# Shaping a minibinder against a DUF309 protein

The target was a DUF309 domain-containing protein from Nitratifractor. Its binding site combined a partly hydrophobic helical surface with a neighboring loop, and was rich in lysine and arginine.

Target sequence: MPRENEDLDGALRAFCHCLSRGEFFEAHEVLEEAWHPLRRRNDPLASPVKGLINAAIAFEHLRRKRPKSRRVAAMAMEGYLKRIRREKRLDAAYELVESLRRSWEI

Starting minibinder, 93 residues long: NKITKKEAEKALEEVYKEFKRFLNAMDDEDLTDEALKEIKNIFKEMMEELVEEYSKHVDKKYLKKVIKKYIKKQKKFIEEIKERKRRRARRRQ

Computed backbone of the complex, before any changes:
């Protein structure tokens, strides 16, 4: 594993890198590491970052193609959709997630 | 395309681990009693479908014993999630 990401901007870059390579499980892992400090201090970005983590989880379930995987993915995707927040720091991640949503038809 | 007894058991265990990971990824506000029941049932159905598929190659009685273990573990984990939610709700008072 590369060096762990210790700040949000670095974690978001790693997240987008993983998403673009189809490494959805890894994407959620790298962003979770940055999410925990945000949650602990009640940072307003904690919620939309959690949404991005849920999007990666949704794509991972779609990638696995098990019975009912689309139903599980839809539940995770709702977690993403309800947490979308206008924030310039998150623009690149949102753009990529929305592109992937079109590609996976979810 | 024959699956072994050990491979089938590992696949069922992985579905259970995915269930736990999915619940741990959700916030308390997303984990209503209704949502917990639905998520539990979805992952239970995943395991049941695998049992039906794998029973073509592995003894079905054995597979049902394995899935019963994980269904029990699901119920226990759901209660742990509910208790965690109750503790957090009390702290917010």
């Amino acid at each position: 594993m590369p060096r762990e990401n210790e700040d949000l901007d670095g974690a978001l870059r790693a997240f987008c890198h993983c998403l673009s390579r189809g490494e959805f499980f890894e994407a959620h892992e790298v962003l979770e590491e940055a999410w925990h400090p945000l949650r602990r201090r009640n940072d307003p970005l904690a919620s939309p970052v959690k949404g991005l983590i849920n999007a990666a989880i949704a794509f991972e379930h779609l990638r696995r193609k098990r019975p009912k995987s689309r139903r599980v993915a839809a539940m995770a995707m709702e977690g993403y959709l309800k947490r979308i927040r206008r924030e310039k720091r998150l623009d690149a991640a949102y753009e990529l997630v929305e592109s992937l949503r079109r590609s996976w038809e979810i | 395309n024959k699956i072994t007894k050990k491979e089938a058991e590992k696949a069922l265990e992985e579905v259970y681990k995915e269930f736990k990971r999915f619940l741990n990824a959700m916030d308390d506000e997303d984990l209503t009693d209704e949502a917990l029941k639905e998520i539990k049932n979805i992952f239970k159905e995943m395991m049941e479908e695998l049992v039906e598929e794998y029973s073509k190659h592995v003894d079905k009685k054995y597979l049902k014993k394995v899935i019963k273990k994980y269904i029990k573990k699901q119920k226990k984990f759901i209660e742990e999630i509910k208790e965690r939610k109750r503790r957090r709700a009390r702290r917010r008072q």

All structures and binding effects described here were computed, not measured. Each mutant was compared with its parent sequence, the best design up to that point, and its swaps were carried forward only where stated.

## The two contact helices and their connecting loop

The interaction made by the Glu18Gln/Asn24Ala mutant was predicted to lose strength against the starting sequence. In binder helix 1, Glu18 had formed salt bridges with target Arg64 and Arg66, while Asn24 only grazed target Lys50. The mutant could not be placed reliably on the target, but the lost charge seemed the likelier cause.

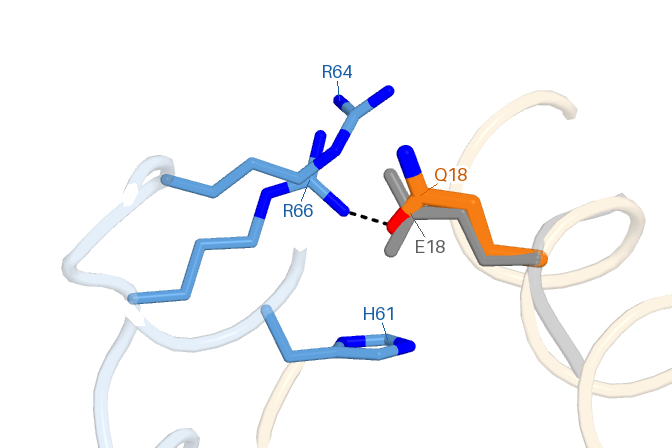
Glu18Gln, with the old side chain in gray, the new one in orange, and target His61, Arg64 and Arg66 in blue. Each close-up shows one of several predicted models, with close polar atoms joined by dashes; the discussion ignores those that don't recur across predictions.

For Ala25Leu/Asp30Asn/Phe43Ile, binding was expected to be far weaker than the parent's. The backbone of binder Ala25 had hydrogen-bonded to target Lys50, loop residue Asp30 had paired with target Lys82 and Arg83, and Phe43 in helix 2 had rested against target His61 and Val72. With no dependable model of the complex, no single swap could be blamed.

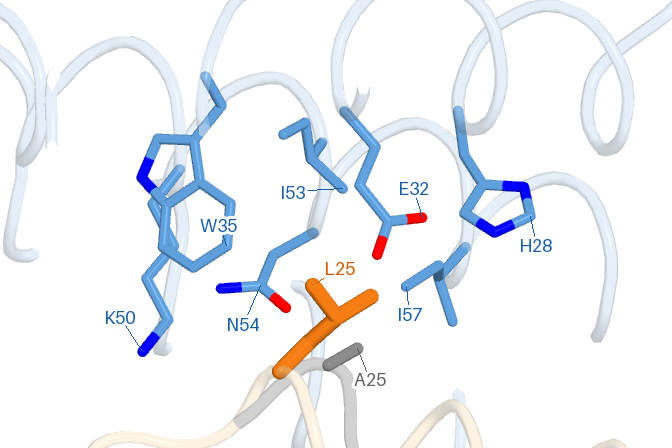
Ala25Leu among target residues including Lys50, Asn54 and Ile57.

Phe43Ser/Met46Leu was predicted to bind much less tightly than the parent sequence. Both original helix 2 side chains had touched target Val72, with Met46 also reaching target Lys68. The mutant's position was uncertain, though a small, polar serine would be unlikely to cover the surface that phenylalanine had.

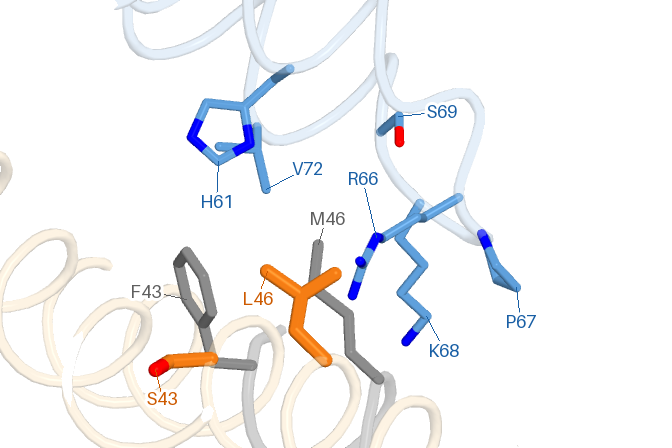
Phe43Ser and Met46Leu near target His61, Lys68 and Val72.

Against the target, Glu34Lys/Met46Gln/Glu49Ser performed far better in the predictions and became the parent sequence. Binder residue 46 moved from target Lys68 and Val72 to target Arg66 and Pro67, where its new amide hydrogen-bonded to the proline's backbone. Binder Ser49 kept its predecessor's contact with that proline, and binder Glu45 gained one. Binder residue 34 had no stable contact either way. The hydrogen bond was a plausible source of the gain, although this mutant did not isolate it.

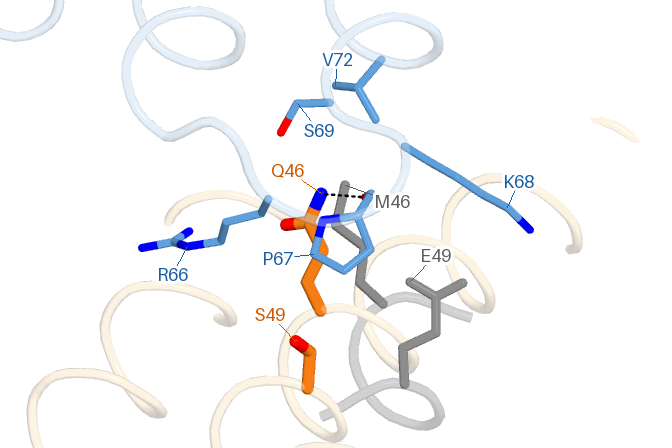
Met46Gln and Glu49Ser beside target Arg66, Pro67 and Lys68.

The modelled interaction of Asp30Glu/Glu45Gln/Gln46Glu lost a great deal of strength against the new parent, and no reliable complex emerged. Binder Asp30 and Glu45 had paired with target Lys82 and Lys68, respectively. Glutamine at 45 removed a charge, while ionized glutamate at 46 could not donate a hydrogen bond to the target backbone; either might have mattered.

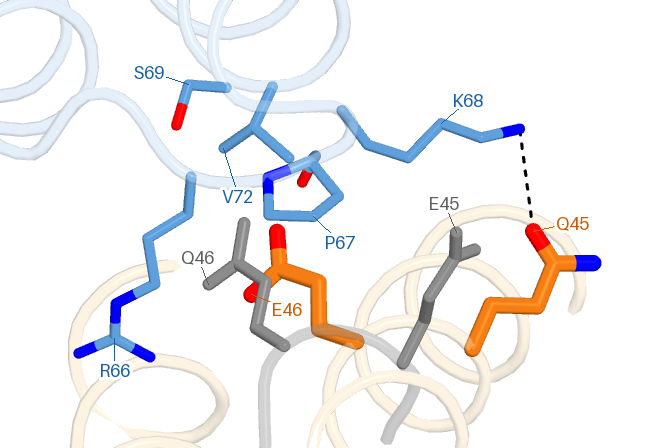
Glu45Gln and Gln46Glu with target Arg66, Pro67 and Lys68.

## The end of helix 1

For Asn24Glu/Glu29Asp, expected binding was on par with that of the parent sequence, which stayed in place. Binder residue 24 only brushed target Lys50 before and after, and shortening loop residue 29 removed just a marginal contact with target Lys82.

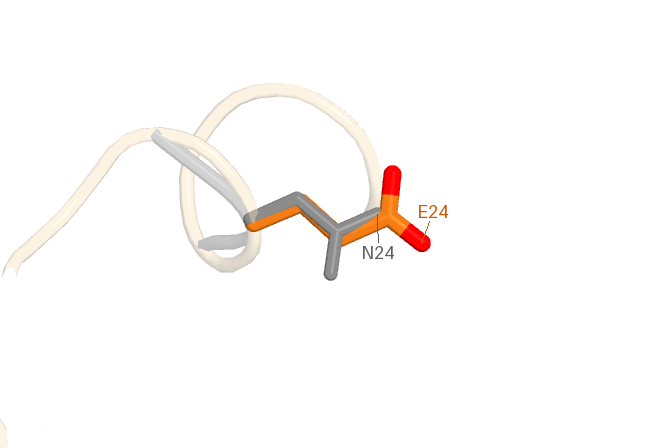
Asn24Glu, with no target residue near enough to be drawn.

Ala25Gly/Glu29Asp was predicted to bind about as well as the parent and was not kept. Binder Ala25 had lightly touched target Lys50, Asn54 and Ile57, whereas glycine made a backbone hydrogen bond to that lysine. Binder Asp29 again found no lasting partner.

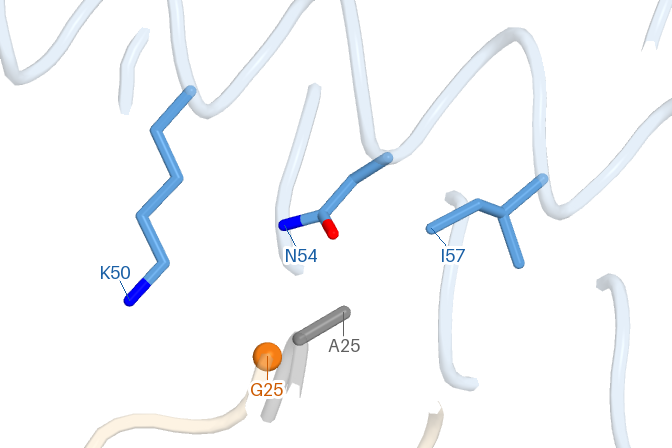
Ala25Gly facing target Lys50, Asn54 and Ile57.

## Along helix 2

The Glu38Asp/Ile42Thr form performed far worse than the parent sequence in the calculations. The shorter Asp38 lost the salt bridge to target Arg71. Binder Ile42 had lain against target Lys68, Arg71 and Val72, but threonine reached only the valine. Both smaller side chains apparently fell short of their partners.

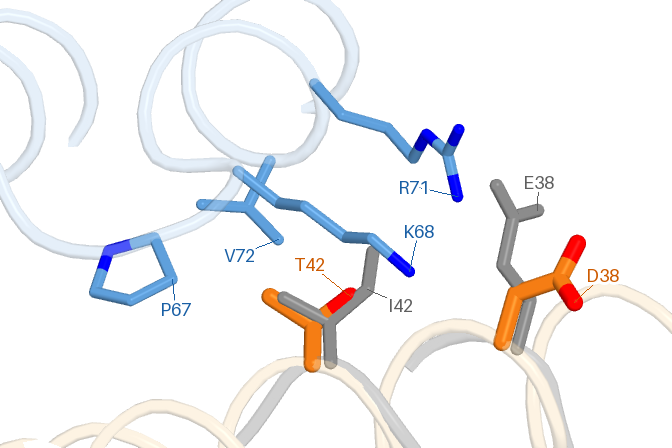
Glu38Asp and Ile42Thr opposite target Lys68, Arg71 and Val72.

The interaction made by Gln46Met/Ser49His was predicted to weaken sharply against the parent's. Binder His49 still met target Pro67, but Met46 returned to target Lys68 and Val72 without the backbone hydrogen bond. Binder Ile42 and Glu45 also lost touch with target Val72 and Pro67, respectively. This supported a role for glutamine in anchoring the helix.

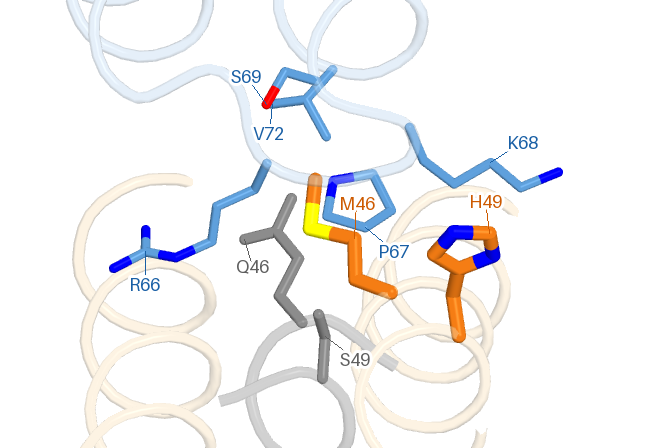
Gln46Met and Ser49His near target Pro67, Lys68 and Val72.

## The hydrophobic surface beneath helix 1

For Arg21Met/Met26Gln, binding was expected to be stronger, and this mutant became the parent sequence. Binder Arg21 had contacted target Phe25 and His28 while sitting near the like charge of target Arg64. Methionine kept those contacts, shed the charge and also reached target Ile57 and Glu60. In the binder loop, residue 26 traded contact with target Met75 for a hydrogen bond to target Asn54. The backbone of binder Ala25 bonded to that asparagine too, and binder Glu14 paired with target Arg64. Either swap, or both, could have helped.

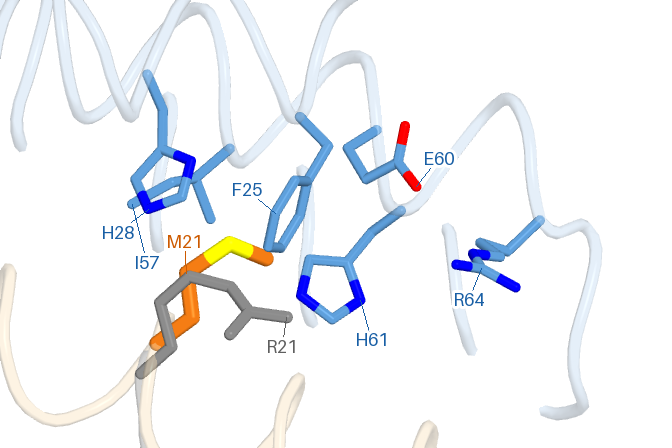
Arg21Met among target Phe25, His28, Ile57, Glu60 and Arg64.

Val15Ser/Phe22Ile was predicted to hold the target far less tightly than this parent. Ser15 barely reached target Arg66, against which valine had rested. Ile22 retained target Val72 and Ala76 but exchanged target Met75 for Ile57. Binder Phe19 also took over from Phe43 at target His61 and Val72, suggesting a rearranged fit that did not repay the losses.

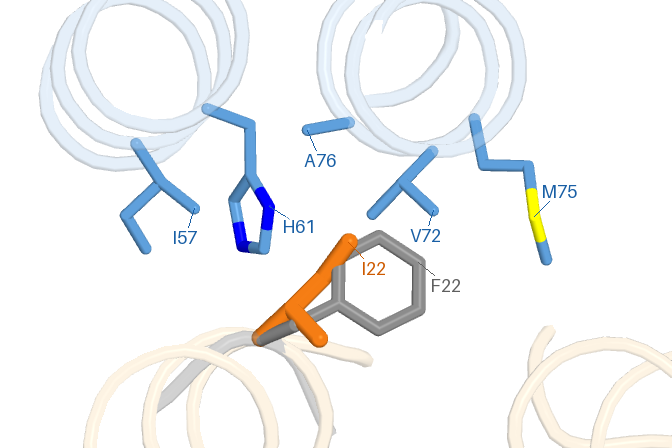
Phe22Ile with target Ile57, Val72, Met75 and Ala76.

## The target loop and its flanking helices

Against the target, Glu18Asp/Gln46Met was computed to perform far worse than the parent sequence. Asp18 preserved the salt bridges to target Arg64 and Arg66, but Met46 gave up the hydrogen bond to target Pro67. Other contacts shifted both ways: binder Glu14 lost target Arg64, for example, while binder Glu45 gained target Arg71. The new salt bridges apparently did not compensate.

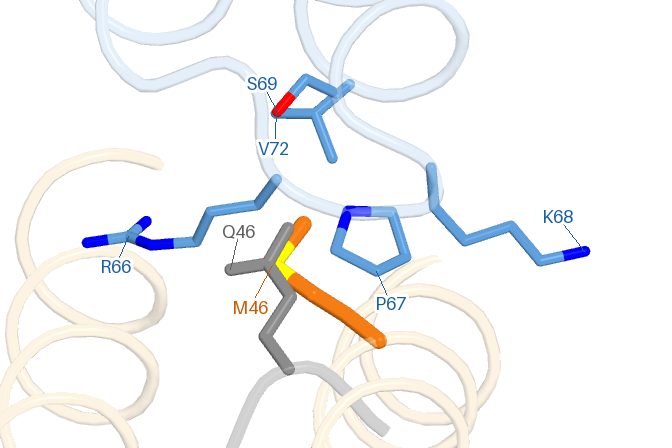
Gln46Met beside target Arg66, Pro67 and Lys68.

The predicted interaction of Gln26Asn/Glu45Leu lost much strength relative to the parent's. Asn26 still hydrogen-bonded to target Asn54, and Leu45 still touched target Pro67 and Lys68, but without the salt bridge to the lysine. That missing charge was one possible cause; another lay in the binder loop, where Asp27 lost salt bridges as Asp28 gained them.

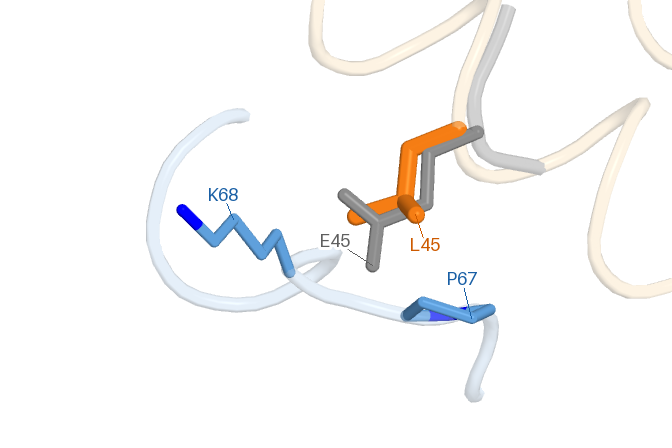
Glu45Leu next to target Pro67 and Lys68.

For Glu18Lys/Glu38Tyr/Glu45Lys, expected binding was far weaker than the parent's, with no trustworthy bound structure. The original glutamates had paired with target Arg64, Arg66, Arg71 and Lys68. Removing these acids and introducing lysines probably turned attraction into repulsion.

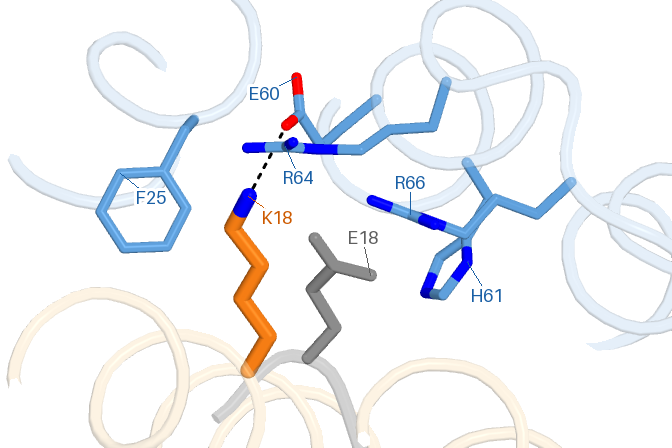
Glu18Lys near target Glu60, Arg64 and Arg66.

Asp27Asn/Glu38Tyr/Ile42Tyr was predicted to bind much less tightly than the parent sequence. Binder Asp27 had bridged to target Lys50, Lys82 and Arg83, and binder Glu38 to target Arg71. Both charges disappeared, and tyrosine may have crowded the space Ile42 had filled, although the complex was too uncertain to tell.

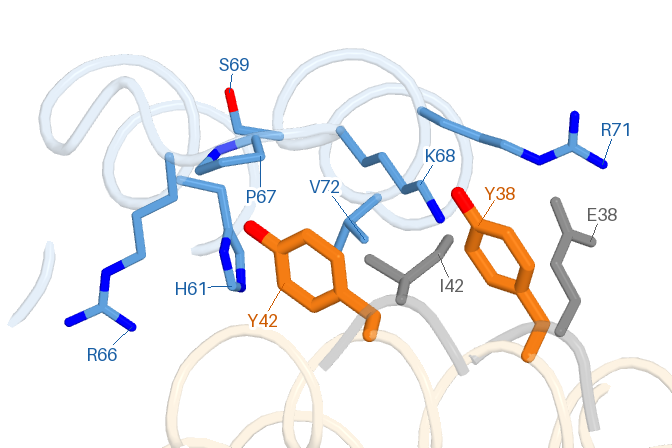
Glu38Tyr and Ile42Tyr opposite target Lys68, Arg71 and Val72.

The Gln26Met/Glu45Arg/Gln46Met form fared far worse than the parent in the modelling and found no convincing placement. Methionine side chains could not reproduce the glutamines' hydrogen bonds to target Asn54 and Pro67, and arginine put a positive charge where target Lys68 had met an acid. Any of these could have contributed.

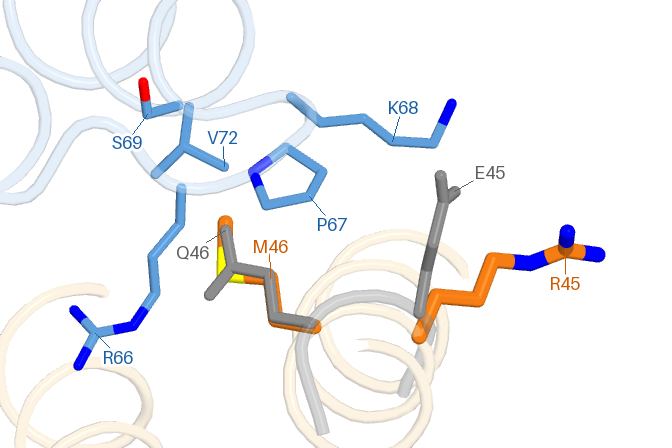
Glu45Arg and Gln46Met with target Arg66, Pro67 and Lys68.

The interaction made by Gln46Asn/Phe77Tyr was predicted to be far weaker than the parent's. Binder residue 77, in helix 3, made no consistent target contact in either form. Asn46 still touched target Arg66 but bonded to the backbone of target Lys68 instead of Pro67, and binder Glu45 lost contact with that proline. The amide's reach therefore seemed to matter as well as its chemistry.

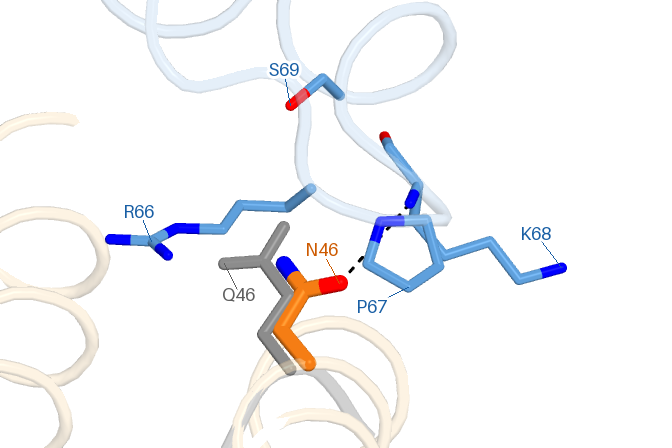
Gln46Asn beside target Arg66, Pro67, Lys68 and Ser69.

For Phe19Leu/Glu52Lys, binding was expected to be stronger than the parent's, and both swaps were kept. In helix 1, Phe19 had lacked a stable target contact, whereas leucine settled against target His61 and Val72 as binder Phe43 left them. Binder Glu18 gained a backbone hydrogen bond to target His61. Binder residue 52 had no lasting contact before or after, so improved packing was a reasonable inference, though an effect of its charge was not excluded.

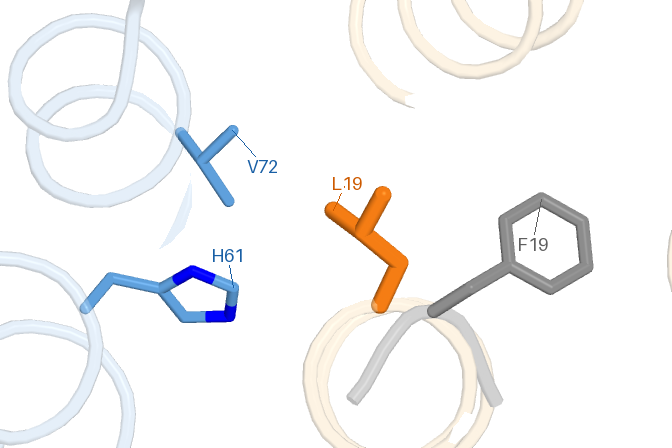
Phe19Leu with target His61 and Val72.

## What this target wants from a binder

The best design carried Phe19Leu/Arg21Met/Met26Gln/Glu34Lys/Met46Gln/Glu49Ser/Glu52Lys. Its interface was confidently modelled, and its predicted binding was far stronger than the starting design's.

Final sequence: NKITKKEAEKALEEVYKELKMFLNAQDDEDLTDKALKEIKNIFKEQMESLVKEYSKHVDKKYLKKVIKKYIKKQKKFIEEIKERKRRRARRRQ

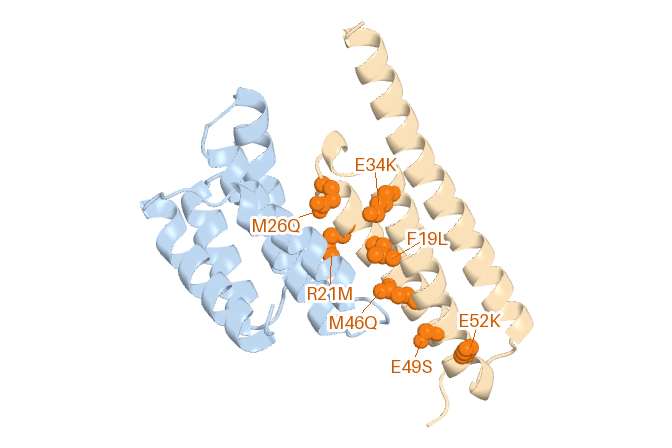
The final complex, with the target in pale blue, the binder in pale orange and side chains that differ from the start as orange spheres.

The predictions favored a hydrophobic center bordered by acids and well-placed amides, although every mutant combined swaps, so individual roles remained inferences. Binder Leu19, Met21, Phe22, Ile39 and Ile42 covered the surface around target Phe25, Ile57, Val72 and Met75. Acids at binder positions 14, 18, 27, 30, 38 and 45 met the target's lysines and arginines. Binder Gln26 reached target Asn54, and binder Gln46 reached the backbone of target Pro67.

Binder positions 24 and 29 tolerated the acidic swaps tried, and position 25 accepted glycine. The predictions disfavored mutants that neutralized or reversed the contacting acids, shrank Phe22 or Phe43, replaced Ile42 with threonine or tyrosine, or altered the length or hydrogen-bonding ability of Gln46.